User: What chemical problem does this site on a Vibrio chalcone isomerase domain-containing protein pose for a nanobody?

Target: MSWFVFDIYDSKLVTPNGEFEVNADVTPHPLALEIRYLRDISREDLLSATEEQWQKMGITAKKPWRDSLELIFPNIKKGDKLTYITDGEKGRLLFIRHDSDKAEVAGDVADQELNDAFLAIWLSPKTQYPSLRAKLIGWNQ

Starting nanobody: QVQLVESGGGLVQPGRSLRLSCAASGYTDGILLMAWYRQAPGKQRELVASIFDDWIPDYADSVKGRFTISRDNGKNTVYLQMNSLKPEDTAVYYCNVNGTDYWGQGTQVTVSS

The two are predicted to dock like this:
């Protein structure tokens, strides 16, 4: 079972004006992807799921990408929230424990190529989850 | 329980500066996006500037280069530094959190010679 199916997490895309601008760029403007997990998921499972999605989308992962994500991905408990914020060039992962109201910075992504590849999992036209993408970007047809 | 308190407005001459503040309280799930909107008489409220966390700002074209948004996450407070003010900047300024439909009283900015 893929960890990107609806029974694993709820997700929401947040933009400055509440709209997503569709064009050739995965991140055409600043945005945040909020994910609230419905299950416990280990750091290793988050990493493996991310790499599996890149492989299925034909994205060739660079060697340092796993090391970078391993430093910032937490172990997830049910109810935890991860929020990835980006301006299209860099990103930051925010983490809120299910029993806390305070966000922590889990880490930063300085590599634009990694930033794009990570967000592509949800926002690329080549996503393995086109119905989820449509919901996130506000296409309700 | 949610409160938004805007301050720092006033009457100033064109070309002068003002700094707005907005303190937010009562949020339990983190404050992700803070923003400034403005509404002139007879017009719709429009987005002026926004910031994700304390790190990624965005601006309306009409204010780029003149206005600066910043944020102090320790105080849940967002600021708007407004330089080179013009008569068309005259409006009530509102802060907003997470794009919600909750609005405070706002703070009046009047730019007039």

Model: The binder must cover nonpolar strand and loop residues, including target Val14, Pro16, Pro30 and Ile85, while accommodating charged neighbours such as Lys12, Glu34, Lys81 and Arg92. All structures and binding outcomes here are predictions, with no affinity measurements behind them. Numbering is sequential along each chain, not by an antibody scheme.

User: The first mutant changes binder phenylalanine 52 to leucine and aspartate 58 to glutamate, both in CDR2. What happens?

Model: Phe52 covers target Val14 to Pro16, Pro30 to Ala32, and Ile85, while Asp58 touches both prolines. Predicted binding is much weaker, with no reliable pose. Leucine may cover too little of that patch, though glutamate could contribute.

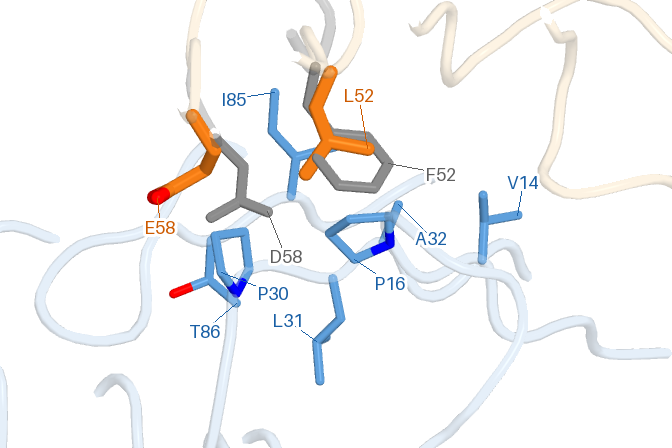
Phenylalanine 52 to leucine and aspartate 58 to glutamate near target Pro16 and Pro30, with old side chains gray, new ones orange and target residues blue. Each close-up shows one of several predicted models, with close polar atoms joined by dashes; the discussion ignores those that don't recur across predictions.

User: And phenylalanine 52 to isoleucine with isoleucine 56 to leucine?

Model: Ile56, beside Phe52's patch, lies against target Pro30 and Ile85 to Asp87. The pair is predicted to be very harmful and leaves the placement uncertain. Losing the ring is again a suspect.

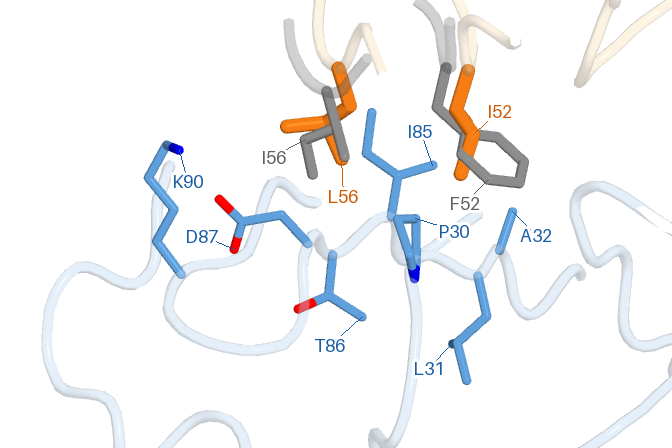
Phenylalanine 52 to isoleucine and isoleucine 56 to leucine near target Pro30 and Ile85.

User: What about isoleucine 56 to leucine with glycine 99 to asparagine?

Model: Ile56 has those same contacts, and Gly99 in CDR3 has no lasting ones. Predicted binding is stronger, making this the current lead. Leu56 keeps target Ile85 to Asp87, and Asn99 hydrogen-bonds to the target's Thr15 backbone. That bond may help offset the loss of salt bridges from binder Asp53 and Asp54 to target Arg92.

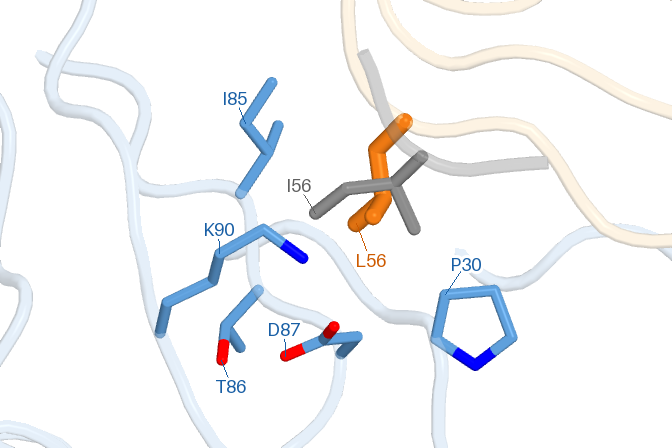
Isoleucine 56 to leucine near target Ile85, Thr86 and Asp87.

User: Leucine 32 to histidine, with asparagine 99 to glycine?

Model: Leu32 in CDR1 rests on target Val14, Glu34, Thr83 and Ile85, and Asn99 holds the backbone bond. Predicted binding is far weaker. The pose shifts: His32 meets target Ile85 and Leu94 and hydrogen-bonds to Arg92, while Gly99 only grazes the surface. Both original anchor points seem to slip.

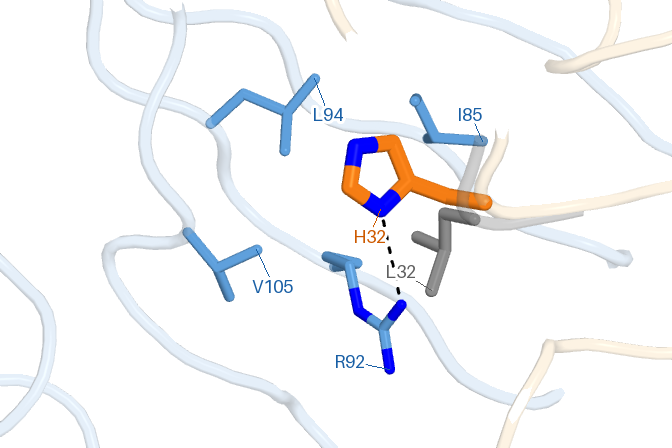
Leucine 32 to histidine near target Ile85, Arg92 and Leu94, with the earlier binder overlaid.

User: How do leucine 33 to phenylalanine and phenylalanine 52 to valine fare?

Model: Leu33 shares target Val14 and Pro16 with Phe52. The combination is predicted to be severely harmful, yielding no dependable complex. A ring at 33 apparently cannot replace the one at 52.

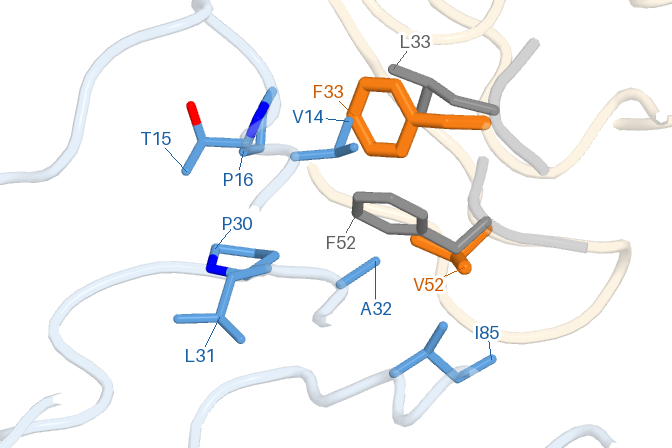
Phenylalanine 52 to valine and leucine 33 to phenylalanine near target Val14 and Pro16.

User: Leucine 56 to arginine and asparagine 99 to leucine?

Model: Leu56 touches target Ile85 to Asp87, and Asn99 bonds to Thr15. Predicted binding is much weaker, and the pose is unresolved. Leucine's side chain cannot hydrogen-bond, and arginine may fit poorly despite the target's nearby aspartate.

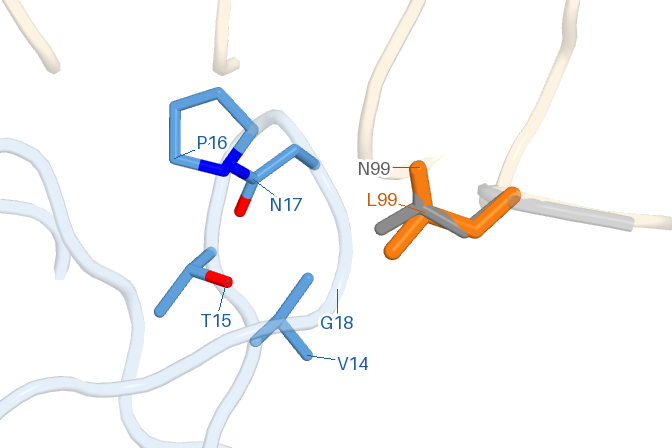
Asparagine 99 to leucine near target Thr15 and Pro16, overlaid on the earlier pose.

User: What follows from leucine 32 to lysine plus serine 50 to tryptophan?

Model: Leu32 sits on the target strands around Thr83, while Ser50 in CDR2 brushes target Pro16. These substitutions are predicted to be very harmful, with no trustworthy placement. Partly burying a charge could be costly, as could crowding by tryptophan.

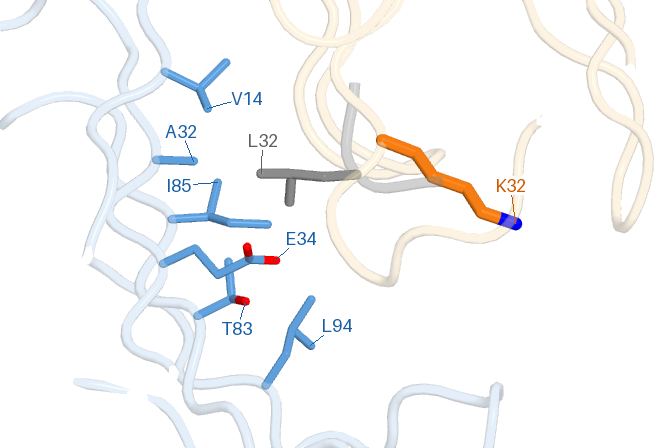
Leucine 32 to lysine near target Val14, Glu34 and Thr83.

User: Aspartate 29 to tyrosine, with phenylalanine 52 to leucine?

Model: Asp29 in CDR1 only skims target Lys81 in this lead, whereas Phe52 spans its broad patch. Predicted binding is far weaker, without a settled pose. Given how little Asp29 touches, the missing ring at 52 is the likelier cause.

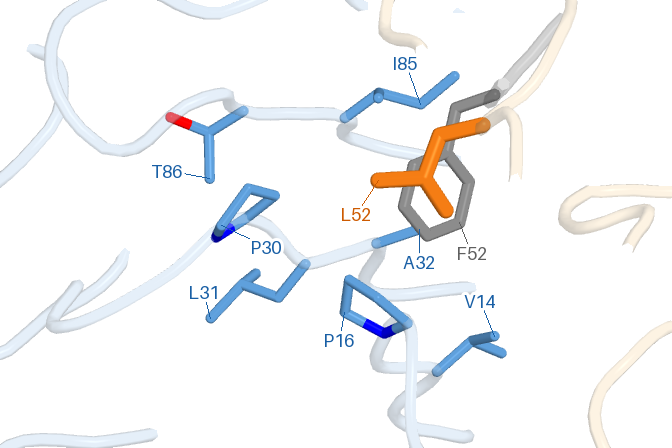
Phenylalanine 52 to leucine near target Val14, Pro30 and Ile85.

User: And leucine 33 to serine with leucine 56 to threonine?

Model: Leu33 covers target Val14 and Pro16, and Leu56 meets Ile85 to Asp87. The mutant is predicted to bind much more weakly and has no clear pose. Smaller polar groups probably bury less nonpolar surface.

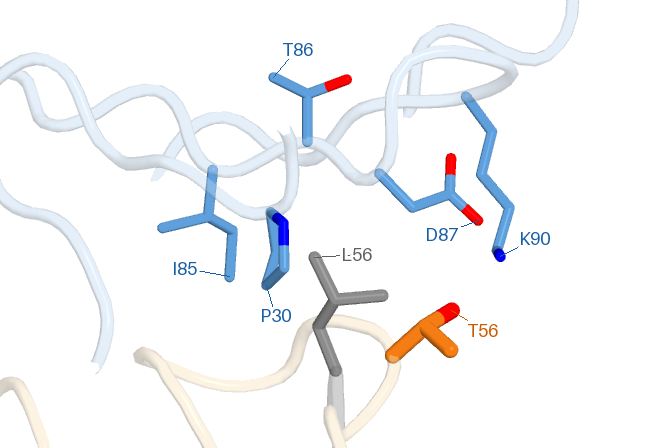
Leucine 56 to threonine near target Ile85 and Asp87, overlaid on the earlier pose.

User: Leucine 32 to aspartate and leucine 56 to serine?

Model: Both leucines touch target Ile85, and Leu32 also meets Glu34. This is predicted to be highly harmful, and no convincing complex forms. Aspartate may repel that glutamate, while serine offers little packing.

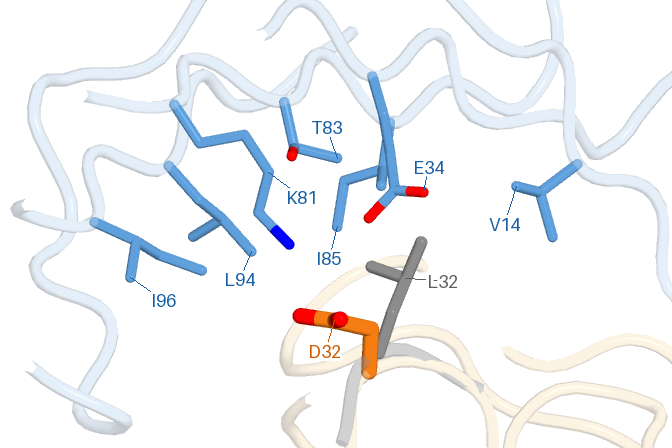
Leucine 32 to aspartate near target Glu34 and Ile85, overlaid on the earlier pose.

User: What about aspartate 53 to glutamine with asparagine 98 to aspartate?

Model: Asp53 in CDR2 leans on target Leu94, and Asn98 in CDR3 has no steady partner. The pair is predicted to be helpful and becomes the current lead. Gln53 keeps Leu94, Asp98 forms a salt bridge with target Lys12, and binder Asn99 adds contact with target Val14 and Gly18. The charge pair and a neutral group beside Leu94 could both contribute.

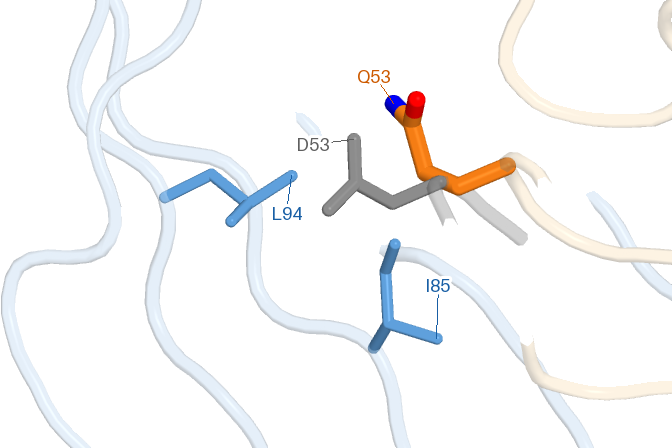
Aspartate 53 to glutamine near target Ile85 and Leu94.

User: Aspartate 29 to serine and serine 50 to threonine?

Model: In this lead, Asp29 pairs with target Lys81 and Ser50 touches target Pro16. Predicted binding is weaker. Thr50 keeps Pro16, but Ser29 merely brushes target Asp101, so the lost salt bridge may matter.

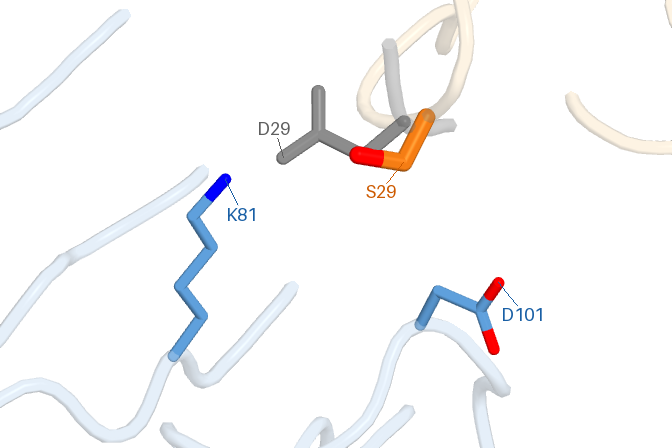
Aspartate 29 to serine near target Lys81 and Asp101.

User: Leucine 56 to isoleucine, with asparagine 99 to serine?

Model: Leu56 now touches target Asp87, and Asn99 meets Val14, Gly18 and the Thr15 backbone. Predicted binding is much weaker. Ile56 contacts target Ile85, and Ser99 hydrogen-bonds to the Thr15 and Gly18 backbones. Packing on target Val14 from 99 and on Thr83 from binder Leu32 disappears, along with the Lys81 bridge, though this hardly explains so large a drop.

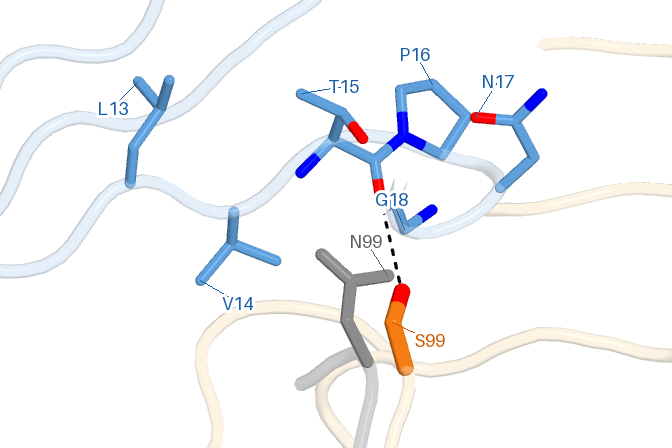
Asparagine 99 to serine near target Val14, Thr15 and Gly18.

User: And phenylalanine 52 to isoleucine with asparagine 99 to serine?

Model: Both old residues touch target Val14 and Thr15, with Phe52 extending across to Ile85. The change is predicted to be harmful. Ser99 makes the same backbone bonds, but Ile52 retains only target Leu31, Ala32 and Ile85, and the Lys81 bridge goes. A pose can thus survive without the ring, although reduced coverage probably costs something.

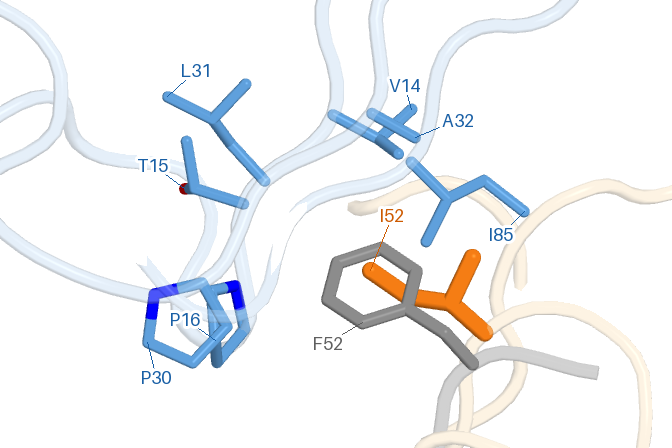
Phenylalanine 52 to isoleucine near target Leu31, Ala32 and Ile85.

User: Aspartate 29 to proline and phenylalanine 52 to serine?

Model: Asp29 bridges to target Lys81, and Phe52 covers the central patch. Predicted binding is far weaker, with the placement in doubt. Serine likely leaves the patch bare, and proline may distort CDR1.

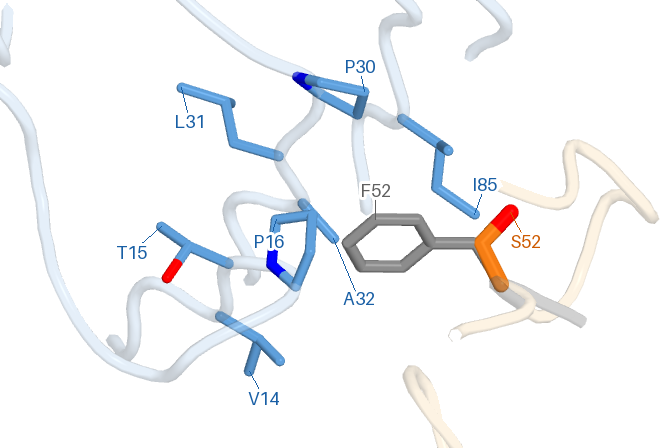
Phenylalanine 52 to serine near target Val14, Pro16 and Ile85, overlaid on the earlier pose.

User: Leucine 32 to tyrosine, with aspartate 98 to valine?

Model: Leu32 now contacts target Lys12, Glu34 and Thr83, and Asp98 pairs with that lysine. Together they are predicted to be very harmful, leaving no credible pose. Valine cannot form the salt bridge, and tyrosine may be too bulky.

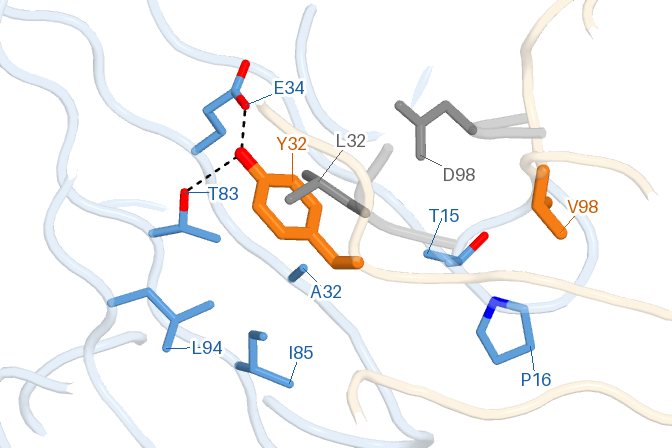
Leucine 32 to tyrosine and aspartate 98 to valine, with target Pro16, Glu34 and Thr83.

User: Leucine 32 to isoleucine and aspartate 58 to threonine?

Model: Leu32 has those same partners, while Asp58 only grazes target Pro16 and Pro30. Predicted binding is stronger, so this becomes the current lead. Ile32 keeps target Glu34 and Thr83, and Thr58 settles against Pro30, although binder Asp29 loses its Lys81 bridge. Threonine's methyl group may suit proline better than a carboxylate does, but neither substitution is isolated.

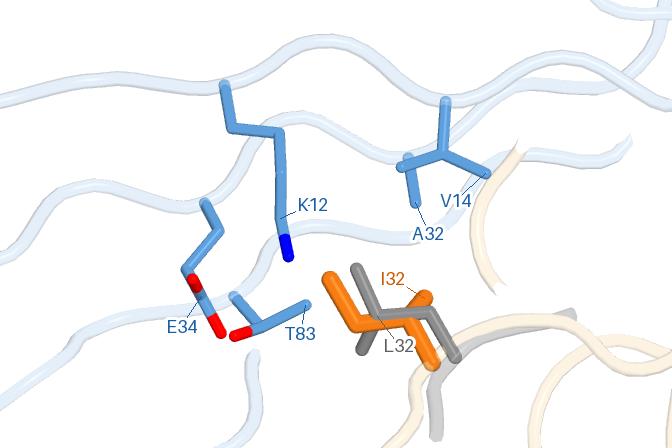
Leucine 32 to isoleucine near target Glu34 and Thr83.

User: Which design comes out best?

Model: That one, with far stronger predicted binding than the start and a confidently modelled interface. It carries forward Ile32, Gln53, Leu56, Thr58, Asp98 and Asn99.

Best design: QVQLVESGGGLVQPGRSLRLSCAASGYTDGIILMAWYRQAPGKQRELVASIFQDWLPTYADSVKGRFTISRDNGKNTVYLQMNSLKPEDTAVYYCNVDNTDYWGQGTQVTVSS

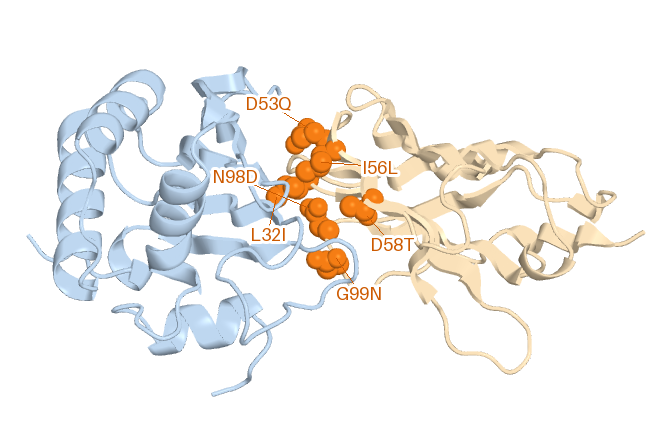
The whole complex, with the target pale blue, the binder pale orange and side chains that differ from the start as orange spheres.

User: What does this target want from a binder?

Model: Every mutant pairs substitutions, so single-position preferences are inferences. The predictions favor phenylalanine at binder 52 over target Val14, Pro16, Pro30 and Ile85, supported by aliphatic side chains at 32, 33 and 56. The unchanged binder Leu47 and Trp55 add packing on target Pro16 and Ile85, respectively.

Around that core, they favor aspartate at 98 facing target Lys12, asparagine at 99 for the Thr15 backbone, a small residue at 50, and neutral glutamine at 53 and threonine at 58. The salt bridges to target Lys81 and Arg92 appear dispensable. The predictions argue against shrinking 52, placing charges or rings at 32, making 56 polar, or replacing the asparagine at 99 with glycine, serine or leucine.